# A nanobody against a RusA family endonuclease

The starting design is a nanobody that rests its CDR3 loop and neighbouring framework against a loop and helix of its target, a RusA family crossover junction endodeoxyribonuclease from Cyanophyceae.

Target: MLPCEFILPGRPVSFQTKDQSKLHAWMAMVQKVATQSWEGDRPYDDYVRLKLTYYFDAPSGKEDSVPDSDNIIKPVRAALVGVIFEHDYLASDVISRRKNLNGSFRVRGMSPILAAGFIQGVEFVHVRIEYAPDPADLS

Starting design: QLQLVESGGGLVQAGGSMRLSCAASRNIEYFIMGWHRQAPGKQRELVAKIDSGGPDYADSVKGRFTISRDNTKNTVYLQMNSLKVEDTAVYYCAAVDIEAERFYWGQGTQVTVSS

Computed backbone of the complex, before any changes:
């Protein structure tokens, strides 16, 4: 059932990492959380929008030390195939962002699930899978 | 806007007790409120939180710490009993306001437990 929303605790592992066991452990955790969150009988079989926001914790001036938004997409999307959606090409509309948790902030679209992530006070990835935008609307 | 001001920290001997307060500048009745701590060289950790479903605690402090909220004073408390040297940290108050879509940290108060 879409939308599907969940929190992935911890620091995401970049697809570019040399540590393949760390990457596989991350992807396994993503799959586990997604399986627990997915309410459908089978993966969704049409186009979706995948939204990822990495809420990281880095000191001011050290934001370069965390994975870039583009490097976290692939492991997360791959881990959702066969769980949330049938094929990776169905998640062709992707929004990936990173935001520093250091300090107070406003978060547009705060849901109860996202709020539960924030109160933990440590970094996490917020994932939301929605129906894809109307293909006739290319904005 | 919400301001959060922690107070009540200081030096205390192991086995002692201390109460932290977090004064909010406005009504916090429907917020998720939390106490966090960060020891030198360690990651920040959630110690206790309180929401409409009641309090919840980290395993390391269960039975020793109590979070409570006084909505008439816009204040959240952390009662810390049976303090250990391992409880030494800067303690931070946090608030999540889902309706306003905002997250807030306080500035922190130092708690030092001496043996």
């Amino acid at each position: 059932m879409l939308p599907c929303e969940f929190i992935l605790p911890g620091r995401p592992v970049s697809f570019q990492t040399k540590d393949q066991s760390k990457l596989h452990a991350w992807m396994a955790m993503v799959q586990k959380v997604a399986t627990q969150s997915w309410e459908g009988d089978r993966p969704y079989d049409d186009y979706v929008r995948l939204k990822l926001t990495y809420y990281f914790d880095a000191p001011s001036g050290k934001e370069d030390s965390v994975p870039d938004s583009d490097n976290i997409i692939k492991p997360v999307r791959a881990a959702l195939v066969g769980v949330i959606f049938e094929h990776d090409y169905l998640a062709s509309d992707v929004i990936s962002r990173r935001k520093n948790l250091n300090g107070s902030f406003r978060v547009r679209g705060m849901s109860p699930i996202l709020a539960a992530g924030f109160i933990q006070g440590v970094e996490f990835v917020h994932v939301r899978i929605e129906y894809a935008p109307d293909p006739a609307d290319l904005s | 806007q919400l301001q959060l001001v922690e107070s009540g920290g200081g030096l205390v001997q192991a086995g002692g007790s201390m109460r932290l307060s977090c004064a909010a500048s406005r009504n916090i009745e429907y917020f998720i409120m939390g106490w966090h701590r960060q020891a030198p060289g360690k990651q920040r950790e959630l110690v206790a939180k309180i929401d409409s479903g009641g309090p919840d605690y980290a395993d390391s402090v269960k039975g020793r710490f109590t979070i409570s909220r006084d909505n008439t004073k816009n204040t959240v408390y952390l009662q810390m009993n049976s303090l250990k040297v391992e409880d030494t940290a800067v303690y931070y108050c946090a608030a999540v306001d889902i309706e306003a879509e905002r997250f807030y940290w306080g500035q922190g108060t130092q708690v030092t437990v001496s043996s």

Numbering runs sequentially along each chain. Binder E101 and F103 pair backbones with target V107 and F105, while binder I32, H36, K49 and V96 gather around target I119. All structures and binding changes here are computed, not measured. Each mutant is built on and compared with the best design so far, called the template.

## CDR3 along the target loop

Binder D97 only grazes target M110. Does D97P favour or disfavour binding?

Prediction: It strongly disfavours binding. No reliable pose emerges. Proline may restrict the backbone in a way CDR3 cannot accommodate.

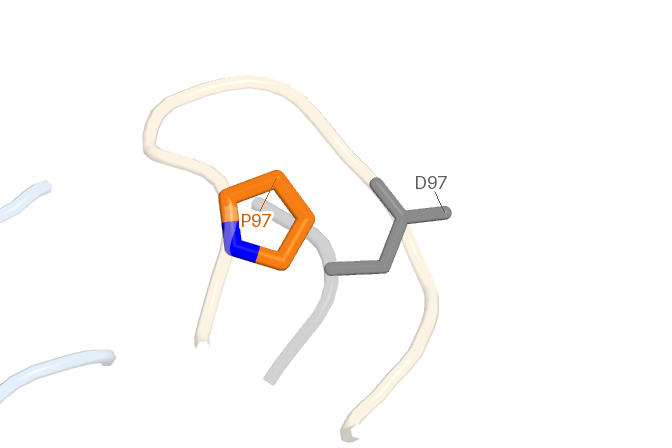
D97P, with the old side chain gray and the new orange; target residues, blue in close-ups, are too distant to appear. In every panel, a dashed line is a polar contact in that particular model; the text follows the consensus of the predictions, so the two can differ.

Binder R102 lies against target R106, positive beside positive. Does R102Y improve or worsen binding?

Prediction: It improves binding, and Y102 enters the template. The tyrosine contacts target F105 and R106, probably adding packing while relieving repulsion. Elsewhere, binder R44 gains a salt bridge to target D57 and a hydrogen bond to target G121, and the backbone of binder A100 bonds to target R106.

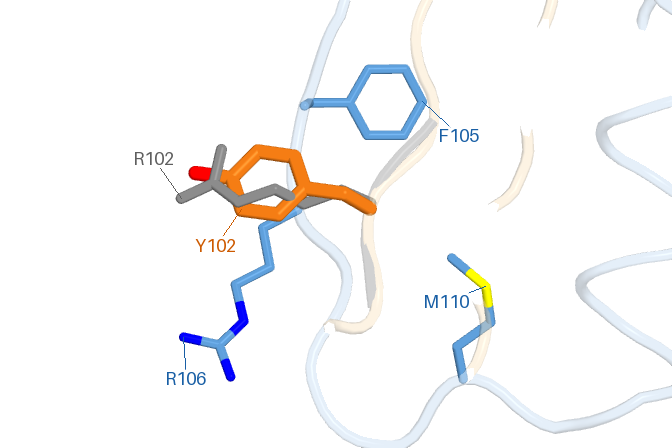
R102Y beside target F105, R106 and M110.

Binder V96 nestles among target M110, A115 and I119, and binder Y102 against target F105 and R106. How does V96W+Y102L change binding?

Prediction: It erodes binding severely, leaving no dependable pose. Tryptophan may be too bulky, or the tyrosine ring may be missed; this pair cannot tell us which.

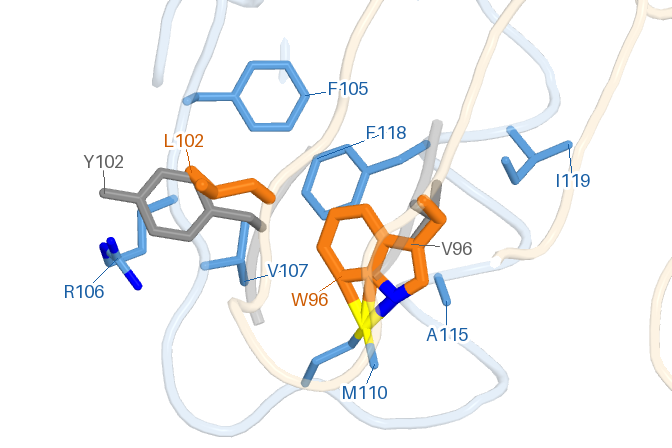
V96W+Y102L with target residues including F105, R106, M110 and I119.

Binder Y102 still rests on target F105 and R106. Does Y102E make the binder less sticky?

Prediction: Yes, less sticky. Glutamate forms a salt bridge with target R106 but leaves F105, and the bonds gained by binder R44 and A100 disappear. Opposite charge apparently cannot replace the ring's packing.

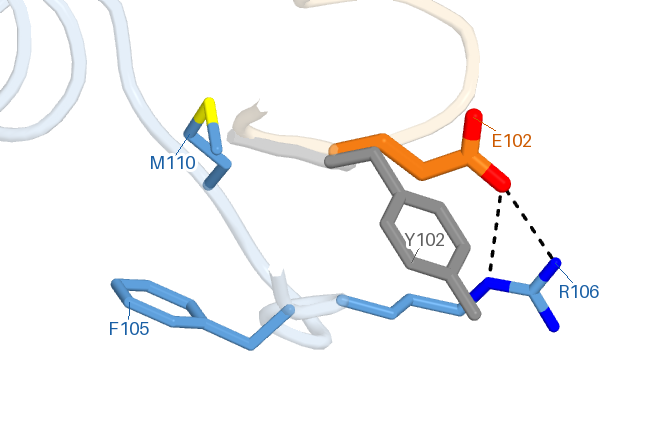
Y102E beside target F105, R106 and M110.

Binder E101 forms a salt bridge with target R106, bonds to the backbones of V107 and G109, and touches R108 and M110. Is E101R a downgrade?

Prediction: Yes, a large one, with no trustworthy pose. A positive charge is probably unwelcome near two target arginines.

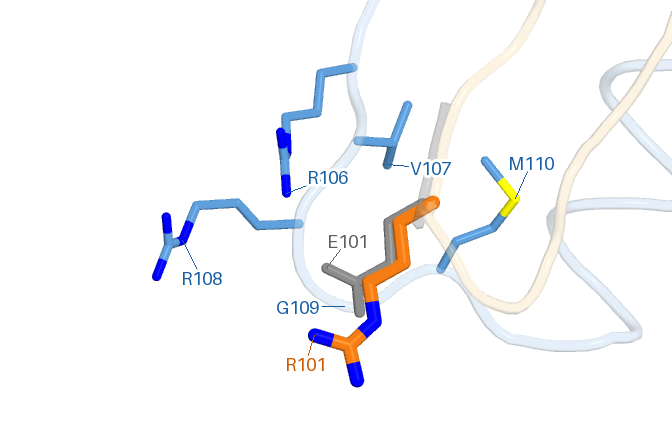
E101R with the target loop from R106 to M110.

## CDR1 near the target helix

Binder M33 hardly reaches target I119. Does M33V favour or disfavour binding?

Prediction: It favours binding, and V33 joins the template. Valine likewise just brushes target I119, and binder K49 loses its contact there. The contacts do not explain the gain.

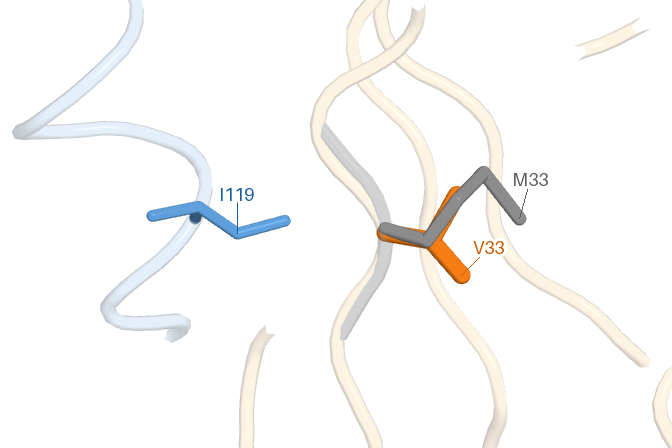
M33V near target I119.

## The CDR3 tip and its approach

Binder I98 leans on target A115, and binder A100 bonds through its backbone to target R106. How does I98V+A100E change binding?

Prediction: It boosts binding, and both replacements are carried forward. V98 only skims target M110 and A115. E100 keeps the backbone bond and takes over the salt bridge to target R106 from binder E101, which gains a bond to the backbone of target M110. This division of labour may help, but neither replacement can be credited alone.

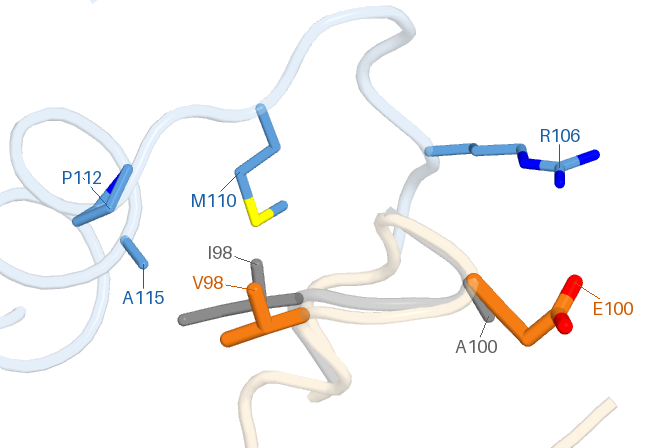
I98V+A100E with target R106, M110, P112 and A115.

Binder E101 now lies along target R108 to M110, bonding to the backbones of V107, G109 and M110. In this template, does E101R make the binder less sticky?

Prediction: Yes, far less sticky. Arginine keeps the pairing with target V107 but trades the G109 and M110 bonds for one to R108, and binder E100 loses its salt bridge. The loop seems to need glutamate's negative charge and hydrogen bond acceptors.

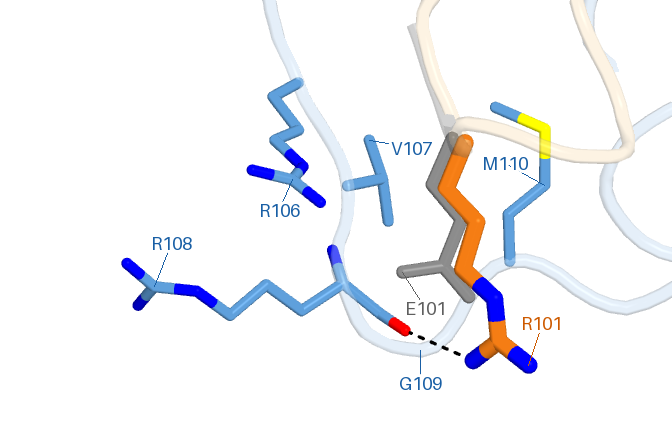
E101R beside target R106, V107, R108, G109 and M110.

Binder D97 remains at the fringe of target M110. Is D97V a downgrade?

Prediction: No, essentially a lateral move, so the template keeps D97. Valine is equally peripheral, and contacts elsewhere are both gained and lost. This suggests that the trouble with D97P lies in proline itself, more than in losing the acid.

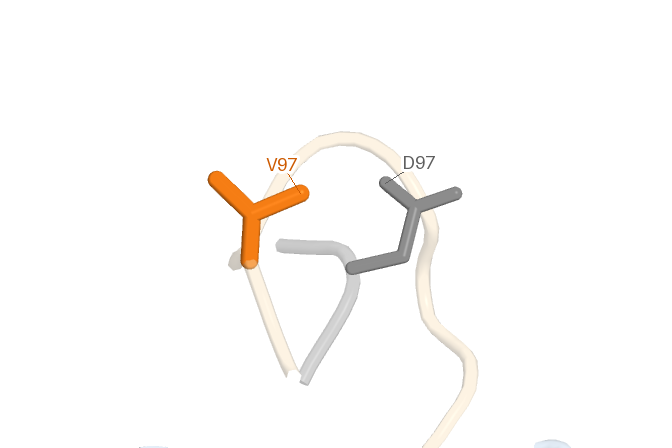
D97V, with no target residue near enough to draw.

Binder V98 lightly touches target M110 and A115. Does V98W improve or worsen binding?

Prediction: It worsens binding. Tryptophan reaches target S111, P112 and A115, but binder V96 loses target I119. The large ring may gain its contacts at the expense of a more valuable one.

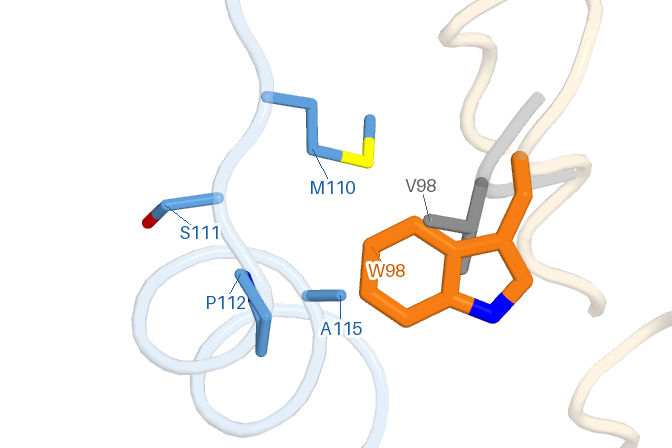
V98W with target M110, S111, P112 and A115.

## The hydrophobic patch and its borders

Binder F103 sits among target L101, F105 and F118, pairing backbones with F105. Does F103E favour or disfavour binding?

Prediction: It heavily disfavours binding, and no convincing pose remains. Burying a charge among these nonpolar side chains is probably costly, as is losing the ring.

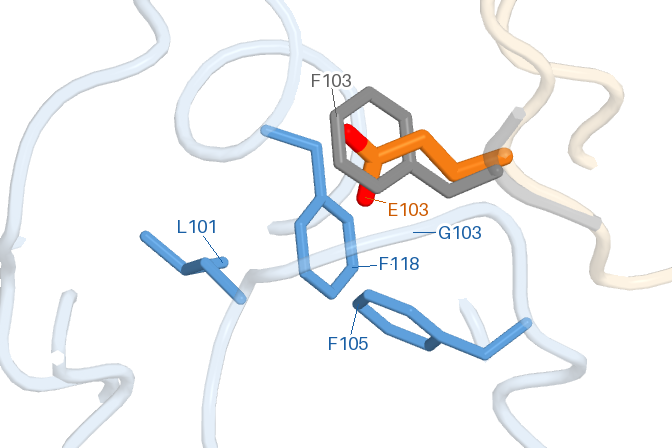
F103E with target L101, G103, F105 and F118.

Binder V33 grazes target I119, while binder V96 fits against target M110, A115 and I119. Does V33M+V96I improve or worsen binding?

Prediction: It worsens binding greatly. Both positions keep their partners and binder K49 regains target I119, but binder R44 loses its bonds to target D57, N102 and G121. V33M undoes an earlier gain, and isoleucine may also shift the binder, though its share is not isolated.

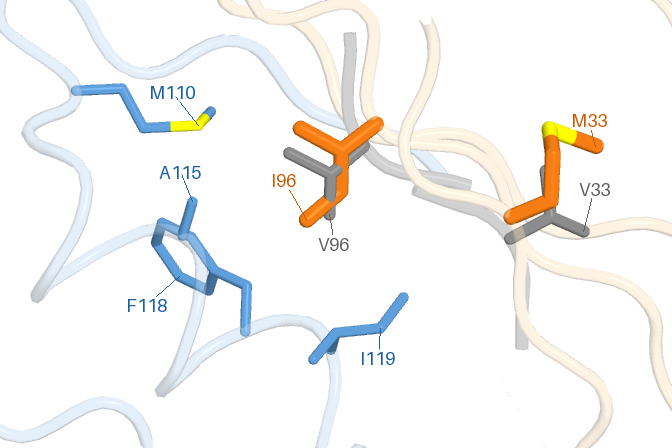
V33M+V96I with target M110, A115, F118 and I119.

Binder E100 holds target R106 by a salt bridge and a backbone bond, and binder Y102 covers target F105 and R106. How does E100Y+Y102Q change binding?

Prediction: It erodes binding sharply. Y100 scarcely meets target R106, while Q102 keeps that contact but loses target F105. The missing charge pair, the missing ring packing, or both could be responsible.

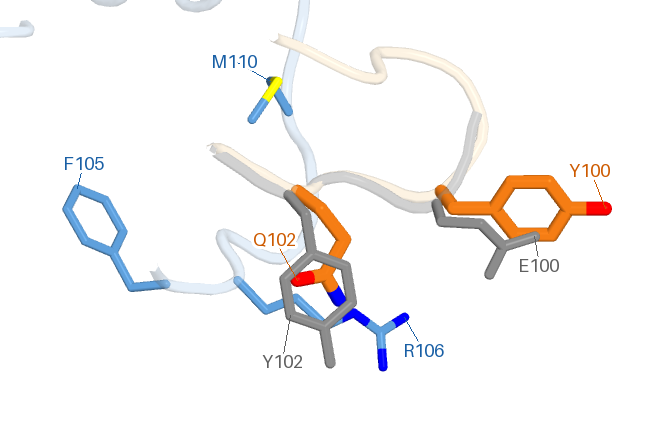
E100Y+Y102Q with target F105, R106 and M110.

Binder D97 brushes target M110, and binder Y102 lies on target F105 and R106. Does D97P+Y102F make the binder less sticky?

Prediction: Yes, much less sticky, with no reliable pose. Proline is the likelier cause, since it harms the starting design by itself, so we learn little about phenylalanine.

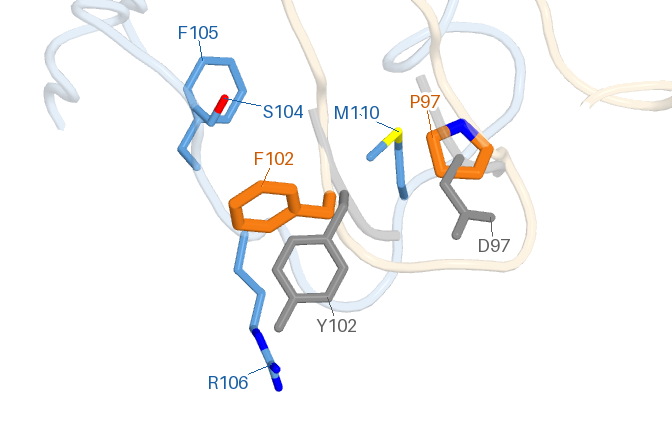
D97P+Y102F with target S104, F105, R106 and M110.

Binder V98 skims target M110 and A115, and binder F103 meets target L101, F105 and F118. Is V98I+F103W a downgrade?

Prediction: No, it is roughly level, and the template stays. I98 rests on target A115. W103 keeps target F105 and F118 and bonds to the backbones of L101 and G103, while binder W105 loses its bond to target L101 and its contact with G121. Gains and losses may cancel.

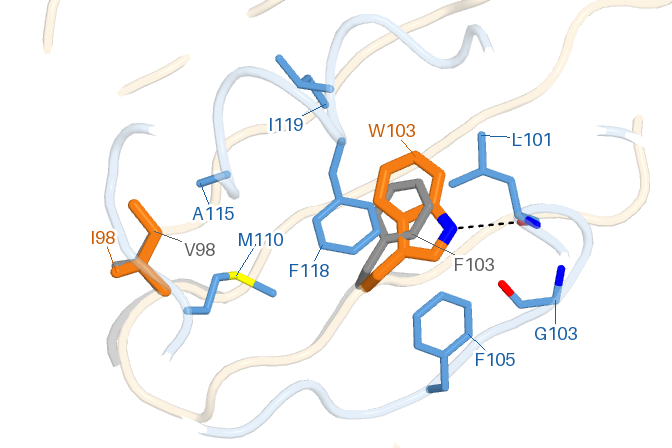
V98I+F103W with target residues including L101, G103, F105, A115 and F118.

## The whole interface

The best design carries M33V+I98V+A100E+R102Y. It is predicted to bind far better than the start, with a confidently modelled interface.

Best design: QLQLVESGGGLVQAGGSMRLSCAASRNIEYFIVGWHRQAPGKQRELVAKIDSGGPDYADSVKGRFTISRDNTKNTVYLQMNSLKVEDTAVYYCAAVDVEEEYFYWGQGTQVTVSS

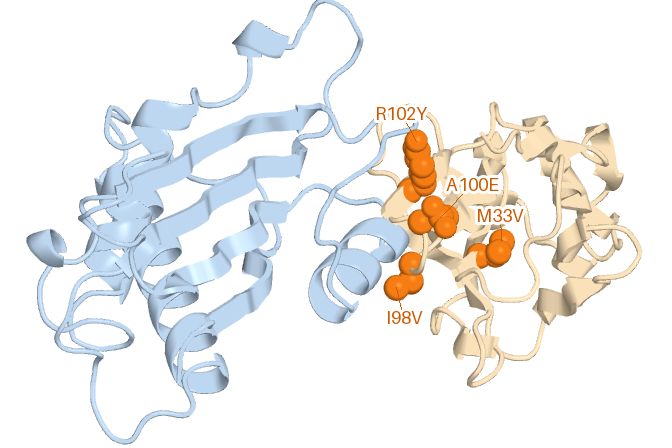
The whole complex, target pale blue and binder pale orange, with side chains that differ from the start as orange spheres.

What does this target want? Along its arginine-bearing loop, the predictions favour glutamate at binder 101 to engage the backbone, tyrosine at 102 to span target F105 and R106, and probably glutamate at 100 to pair with target R106. Against its hydrophobic patch they favour an aromatic ring at binder 103 and, judging from paired replacements only, a compact valine at 96. Valine is also preferred to methionine at binder 33. Binder H36, R44 and W105 supply framework contacts, though no mutant tests them.

The predictions argue against proline at binder 97, tryptophan at 98, arginine at 101, and glutamate at 102 or 103. An added salt bridge or contact is not enough when it costs packing elsewhere.